User: How does a nanobody grip a site made mostly of loops, where greasy side chains lie among acidic ones and backbone groups need hydrogen-bond partners? The target is a DUF6950 domain-containing protein from Alphaproteobacteria.

Target: MSELIRRAEATRRTINKYRARPFDWKTRSTCIHMARSHLRNMGHKPPSVPDFRSAVGARRALAKTGFDSLTALLDSLLPRIAPAEMLVGDIAILPGDEGMEGIVISAGGKLIGYNEDAPDGVKPLMALVPLPAAWRA

Starting nanobody: QVQLQESGGGLVQAGGSLRLSCAASGYTFSITQMGWYRQAPGKEREFVAAITRGGSPYYADSVKGRFTISRDNAKNTVYLQMNSLKPEDTAVYYCAALALRSGRGSLYWGQGTQVTVSS

Co-folded model of the target and the binder:
């Protein structure tokens, strides 16, 4: 089985799960929860997501791990790659404000993530600047 | 809810200059990125330039050295200084803004402003 086919199938599983799950801290349907579910689908063993119910709770939980950012946490879990080298299933950061980045997944030339204007679940989205960081998942 | 208002477009001779402005209003989020895209008739919309809140600029290869993007964070306004204009720069220029809150991104577009560069 081709590595790209395997990656595409795992990525499809993640997107199918989250495309119908509106963004919601309380139902654990955020970019963080999507990213963990995706890493498991890709064959990784990521740490459990703490039980936070808000953006403030998520930042507190992150601080308890000793990491200053989601970028730093992802650096501890996965190999960094240049964003131009992303394959289907790879993970990247959208720059955020007020201490919380967005996490997106590459899906064959598109980035998939949560979008406030389309609250039903994850959708294609676009960054205006080059992504600051990406990882081989 | 976020609205983007472009200004500064118009007709200019080749070799001339124009300065585009785009002001964002109606936002309750932090606007983390602002930029410009353009679309010539019969072509796909293409990236021109973008800038982060911190002031880091990015340019398409076709405009590097001729265009300068800048941003006034207090006004959430982005500017595009376009120098040494060429007929191939003729297009509708669209302002874009990305707001990111709690891991959710929202991309907003302006209505566009026409830039026409004559020979």
């Amino acid at each position: 089985m081709s590595e790209l086919i395997r990656r595409a199938e795992a990525t499809r599983r993640t997107i199918n799960k989250y495309r119908a799950r509106p963004f919601d801290w309380k139902t654990r349907s955020t970019c963080i929860h999507m990213a963990r579910s995706h890493l498991r689908n890709m064959g990784h063993k990521p740490p459990s997501v703490p039980d936070f119910r808000s953006a403030v709770g998520a930042r507190r939980a992150l601080a308890k791990t000793g990491f200053d950012s989601l970028t730093a946490l992802l650096d501890s879990l996965l190999p960094r790659i240049a964003p131009a080298e992303m394959l289907v299933g790879d993970i990247a950061i959208l720059p955020g404000d007020e201490g919380m980045e967005g996490i997106v997944i590459s899906a064959g030339g598109k980035l998939i993530g949560y979008n406030e204007d389309a609250p039903d679940g994850v959708k294609p989205l676009m960054a205006l600047v080059p992504l600051p960081a990406a990882w081989r998942a | 809810q976020v609205q983007l208002q472009e200004s500064g477009g118009g007709l200019v001779q080749a070799g001339g200059s124009l300065r585009l402005s785009c002001a964002a209003s109606g936002y309750t989020f932090s606007i983390t990125q602002m930029g410009w895209y353009r679309q010539a008739p019969g072509k796909e919309r293409e990236f021109v330039a973008a800038i982060t809140r911190g002031g880091s600029p990015y340019y398409a290869d076709s405009v590097k050295g001729r265009f300068t993007i800048s941003r006034d964070n207090a006004k959430n306004t982005v500017y595009l200084q376009m120098n040494s204009l060429k007929p191939e720069d003729t297009a509708v220029y669209y302002c874009a803004a990305l707001a990111l809150r709690s891991g959710r991104g929202s991309l907003y577009w302006g209505q566009g402003t026409q830039v026409t560069v004559s020979s």

Advisor: It has to cover the nonpolar surface without leaving polar groups buried and unpaired. Every structure and outcome here is a computational prediction, with no assay behind it. Numbering runs sequentially along each chain, not by an antibody scheme. Each variant changes the binder and is compared with the current lead, initially the starting nanobody.

User: What does Arg104Asn do in CDR3?

Advisor: It is predicted to impair binding. Arg104 lies against the target's Phe23, Tyr114 and Glu116, whereas the variant cannot be placed reliably. Asparagine probably lacks the reach to cover those rings, and it has no charge to complement the glutamate.

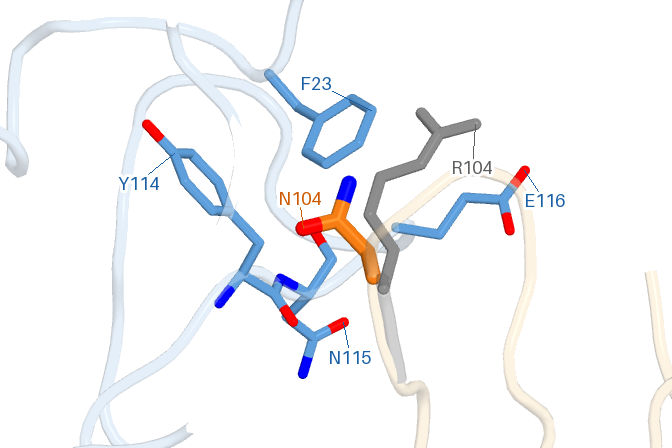
Arg104Asn overlaid on the earlier pose near target Phe23, Tyr114 and Glu116, with the old side chain gray, the new one orange and target residues blue. The close-ups each come from a single predicted structure, whose polar contacts are dashed; the text goes by what most predictions agree on, which may be fewer bonds.

User: And Arg53Leu, in CDR2?

Advisor: Predicted affinity is about the same, so the current lead stays. A salt bridge to target Asp97 disappears and leucine finds no lasting partner, while binder Leu100 picks up target Pro95. That bridge seems dispensable here.

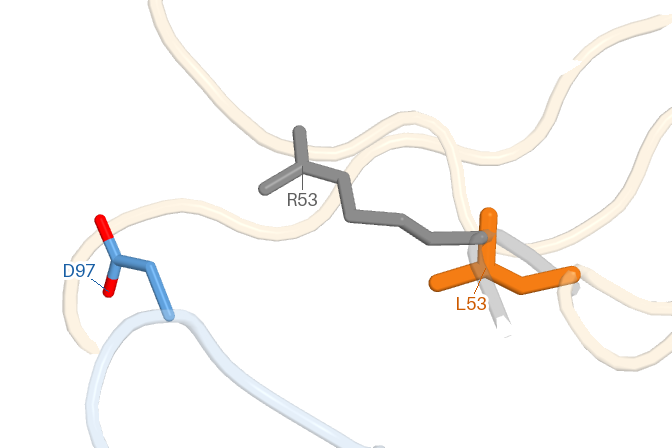
Arg53Leu beside target Asp97.

User: What about Ser106Tyr, in CDR3?

Advisor: This is a poorer predicted binder. Serine hydrogen-bonds to the backbone of target Glu116, and tyrosine gives no dependable arrangement. Its hydroxyl probably sits too far out to keep that bond.

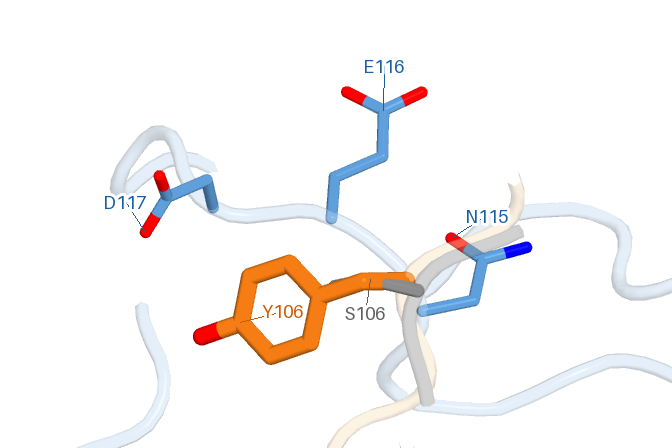
Ser106Tyr with target Asn115, Glu116 and Asp117.

User: How does Arg104Leu fare?

Advisor: It underperforms in silico. Arginine's contacts with target Phe23, Tyr114 and Glu116 give way to an uncertain placement. Since neither asparagine nor leucine substitutes, arginine's length, its charge or both likely matter.

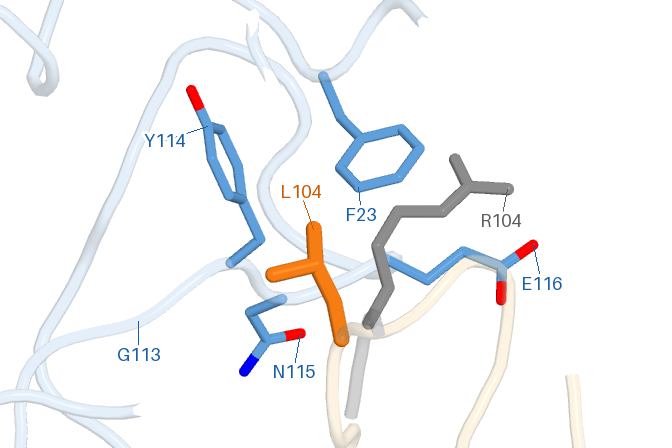
Arg104Leu overlaid on the earlier pose near target Phe23, Tyr114 and Glu116.

User: What happens with Leu98Phe, in CDR3?

Advisor: Predicted affinity increases greatly, and this variant becomes the current lead. Leucine reaches only target Leu128, while phenylalanine also meets Leu94, Met126 and Ala127. The broad ring appears to fill out this hydrophobic patch, outweighing a lost contact between binder Phe29 and target Glu116.

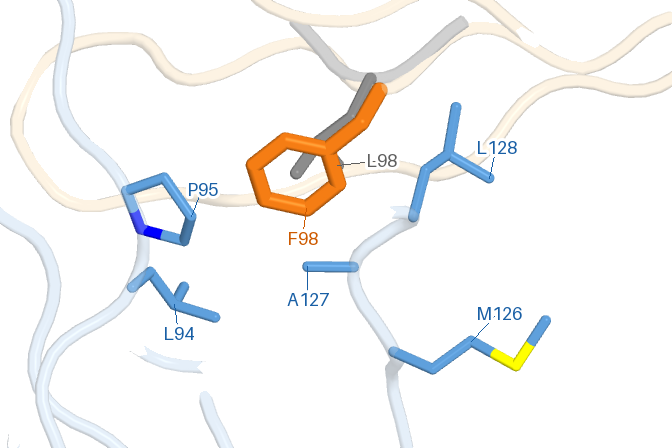
Leu98Phe among target Leu94, Met126, Ala127 and Leu128.

User: And Gln33Leu, in CDR1?

Advisor: It is expected to be a much weaker binder. Glutamine rests against target Pro95, Leu128 and Val129 and hydrogen-bonds to the backbone of Leu128 and Val129. Leucine's side chain cannot make such bonds and may leave that backbone unpaired, though the variant's placement is too uncertain to tell.

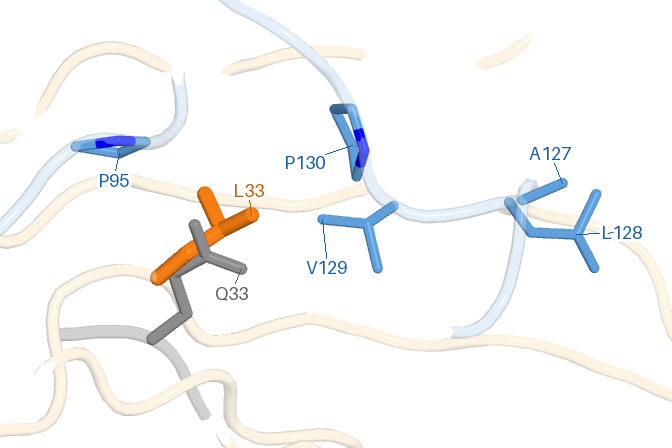
Gln33Leu near target Pro95, Leu128 and Val129.

User: What does Thr52Ile do in CDR2?

Advisor: It is predicted to impair binding severely. Threonine just grazes target Val129, and isoleucine sits more fully against it. However, binder Gln33 loses target Pro95, Phe98 loses target Ala127, and Ser106 loses a hydrogen bond to target Asn115. The added bulk may nudge the wider interface out of position.

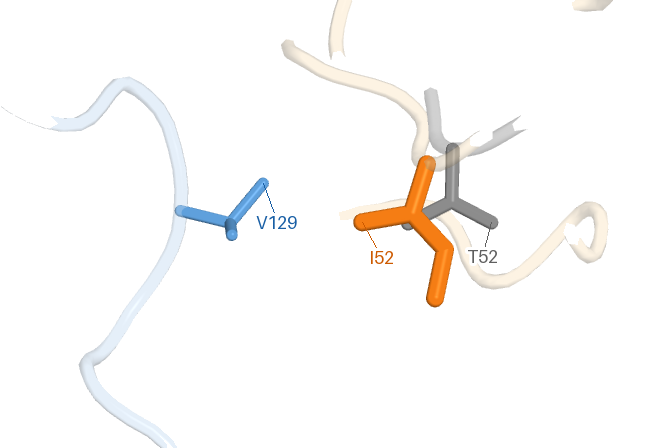
Thr52Ile beside target Val129.

User: What about Ala50Gly, also in CDR2?

Advisor: Predicted binding is essentially unchanged, and alanine stays. Its methyl touches target Leu128, while glycine only brushes Val129. Binder Ala96 and Phe98 lose target Leu128 and Met126 respectively, and binder Leu100 gains target Gly102, with no evident net cost.

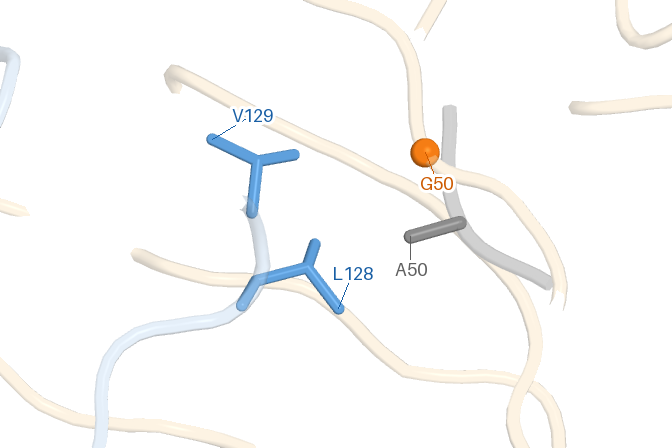
Ala50Gly near target Leu128 and Val129.

User: And Gly105Asn, in CDR3?

Advisor: Predicted affinity decreases sharply. Glycine makes a backbone-to-backbone hydrogen bond with target Tyr114, and with asparagine no trustworthy complex emerges. Such a close approach may leave little room for a side chain.

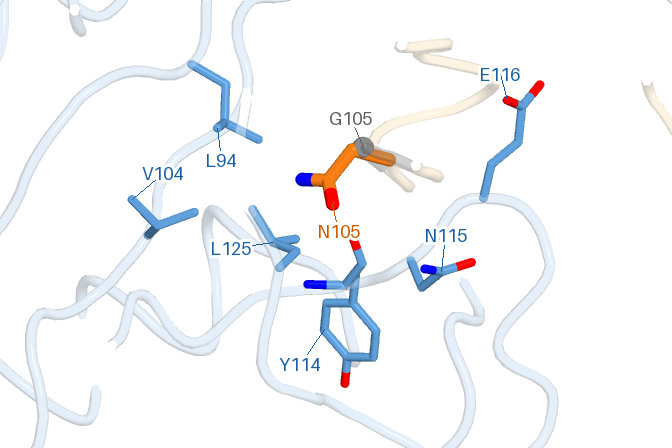
Gly105Asn overlaid on the earlier pose near target Tyr114, Asn115 and Glu116.

User: How does Gln33Ser compare?

Advisor: It is a better predicted binder and is carried forward with Phe98. Serine touches only target Val129, giving up glutamine's backbone hydrogen bonds and its contacts with Pro95 and Leu128. Those losses do not explain the gain, though a small polar residue may simply fit more easily.

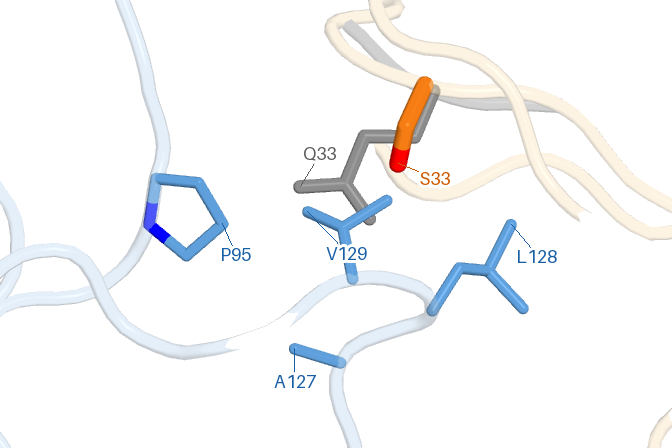
Gln33Ser near target Pro95, Leu128 and Val129.

User: What about Ser102Arg, in CDR3?

Advisor: It underperforms badly in silico. Serine skims target Phe23, Trp25 and Ala55. Arginine settles against Ala55 alone, and binder Phe98 gains target Pro95. The contacts offer no clear cause, but bulk or positive charge may be unwelcome here.

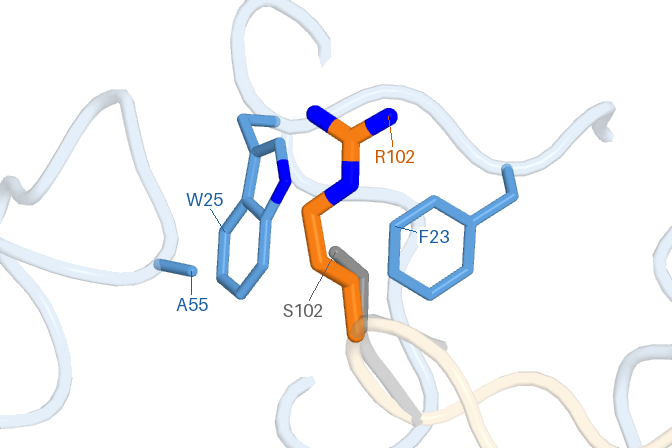
Ser102Arg with target Phe23, Trp25 and Ala55.

User: And next door, Arg101Lys?

Advisor: It performs about equally in silico, so arginine remains. The salt bridge to target Glu116 dwindles to a glancing contact, which suggests that the exact pairing matters little when the positive charge is kept.

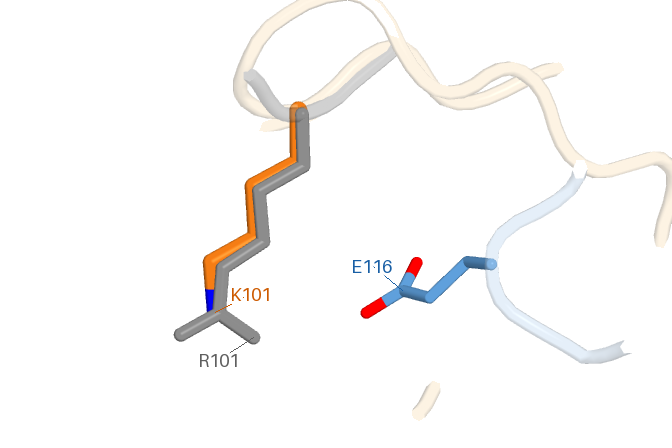
Arg101Lys beside target Glu116.

User: What does Gly105Glu do?

Advisor: It gives a far poorer predicted binder. Glutamate keeps the backbone bond to target Tyr114, adds hydrogen bonds to Asn115 and Glu116, and touches Leu125. Meanwhile binder Phe98 loses target Ala127, Leu107 loses target Leu128, and Ser106 switches from the backbone of target Glu116 to its side chain. The new bonds apparently cannot repay disturbed packing or an added charge near an acidic stretch.

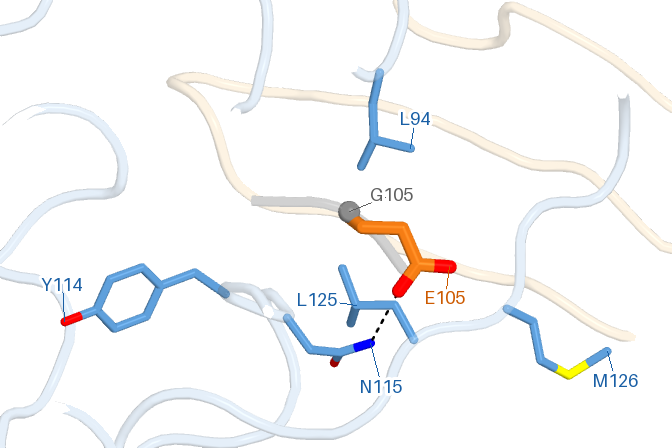
Gly105Glu among target Tyr114, Asn115 and Leu125.

User: How about Ser33Thr?

Advisor: Predicted affinity decreases steeply. Threonine adds target Leu128 to serine's contact with Val129, but binder Ala50 loses its hold on that leucine. Taken with Gln33Leu, this suggests that a branched side chain with methyl groups fits poorly here.

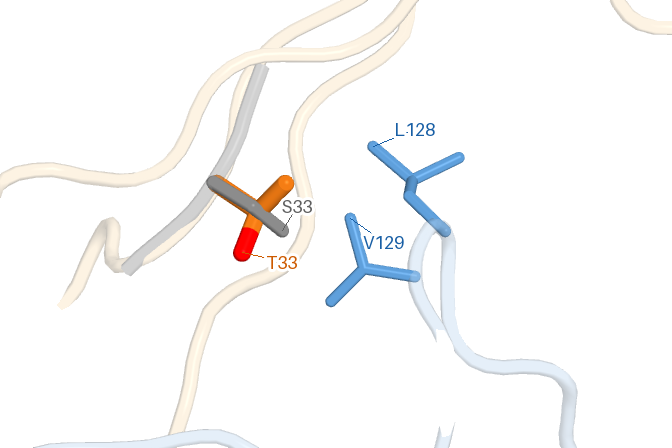
Ser33Thr beside target Leu128 and Val129.

User: And Gly105Lys?

Advisor: A much weaker binder is expected. Where glycine pairs with the backbone of target Tyr114, lysine yields no credible placement. Both charges fare badly at this position, so the difficulty is probably space or backbone shape.

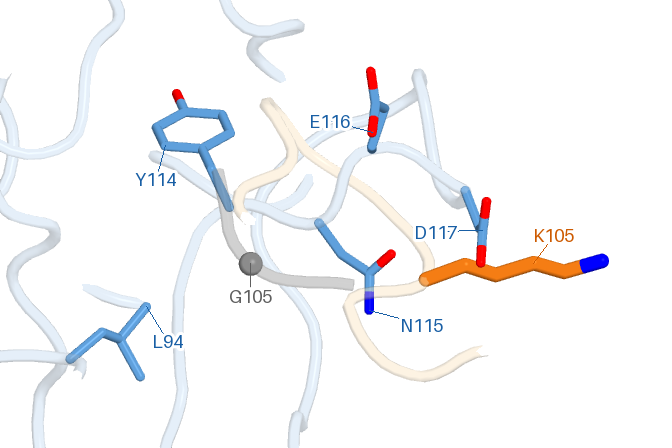
Gly105Lys overlaid on the earlier pose near target Tyr114, Glu116 and Asp117.

User: What happens with Ser102Asp?

Advisor: It is predicted to improve binding and joins the current lead. Aspartate keeps serine's light contacts with target Phe23, Trp25 and Ala55 and also brushes Met100. Binder Arg53 and Phe98 gain packing against target Asp97 and Pro95 respectively, while binder Leu100 loses target Glu101. Attraction to nearby target Arg59 could explain both this result and Ser102Arg, although no salt bridge is modelled.

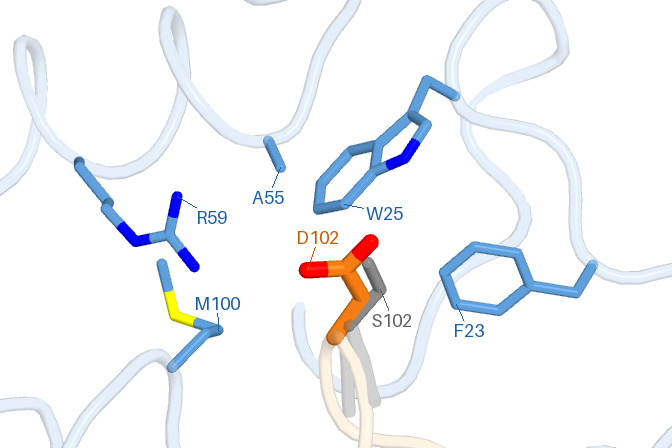
Ser102Asp with target Phe23, Trp25, Ala55, Arg59 and Met100.

User: How does Gly105Ser fare?

Advisor: It underperforms in silico. Serine keeps the backbone bond to target Tyr114 and adds one to Glu116, and binder Asp102 sits more fully against target Ala55. But binder Thr32 loses its hydrogen bond to the backbone of target Pro95, while binder Tyr37 and Arg53 lose packing against target Leu128 and Asp97. Even a small side chain seems to shift the nanobody.

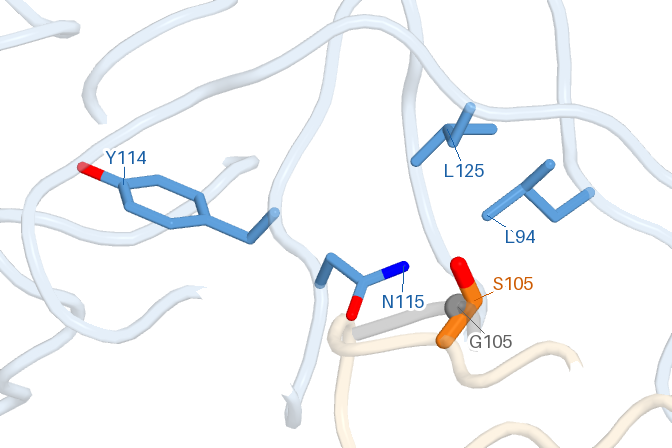
Gly105Ser near target Leu94, Tyr114, Asn115 and Leu125.

User: Which design comes out best overall?

Advisor: Gln33Ser/Leu98Phe/Ser102Asp, a far better predicted binder than the start, with a confidently modelled interface.

Its sequence: QVQLQESGGGLVQAGGSLRLSCAASGYTFSITSMGWYRQAPGKEREFVAAITRGGSPYYADSVKGRFTISRDNAKNTVYLQMNSLKPEDTAVYYCAAFALRDGRGSLYWGQGTQVTVSS

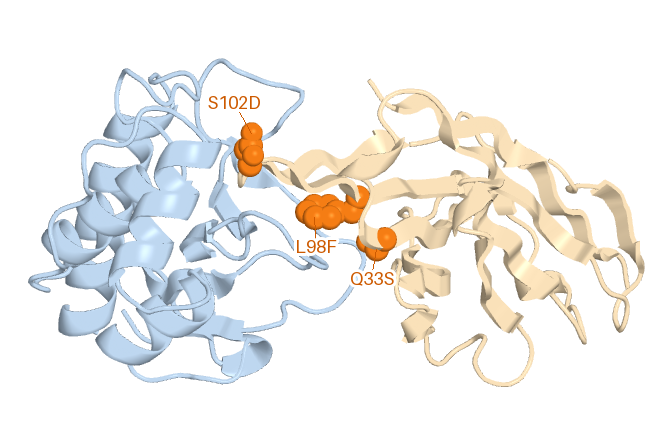
The whole final complex, with the target pale blue, the binder pale orange and the Gln33Ser/Leu98Phe/Ser102Asp side chains as orange spheres.

User: So what does this target want from a binder?

Advisor: The predictions favor broad hydrophobic cover over target Leu94, Pro95 and Met126 through Pro130. On the binder, that means an aromatic Phe98, accompanied by Tyr37, Tyr58, Leu100, Leu107 and Trp109, whose roles are inferred from contacts alone. Along target Tyr114 to Glu116, they favor the binder's long, cationic Arg104, its side-chain-free Gly105 and its small, hydrogen-bonding Ser106. They also prefer serine at binder position 33, threonine over isoleucine at 52, and aspartate at 102. Positions 50, 53 and 101 tolerate the changes tried.

They disfavor a side chain at 105, asparagine or leucine at 104, tyrosine at 106, leucine or threonine at 33, and arginine at 102. Extra local contacts are not expected to help when they cost packing across the rest of the interface.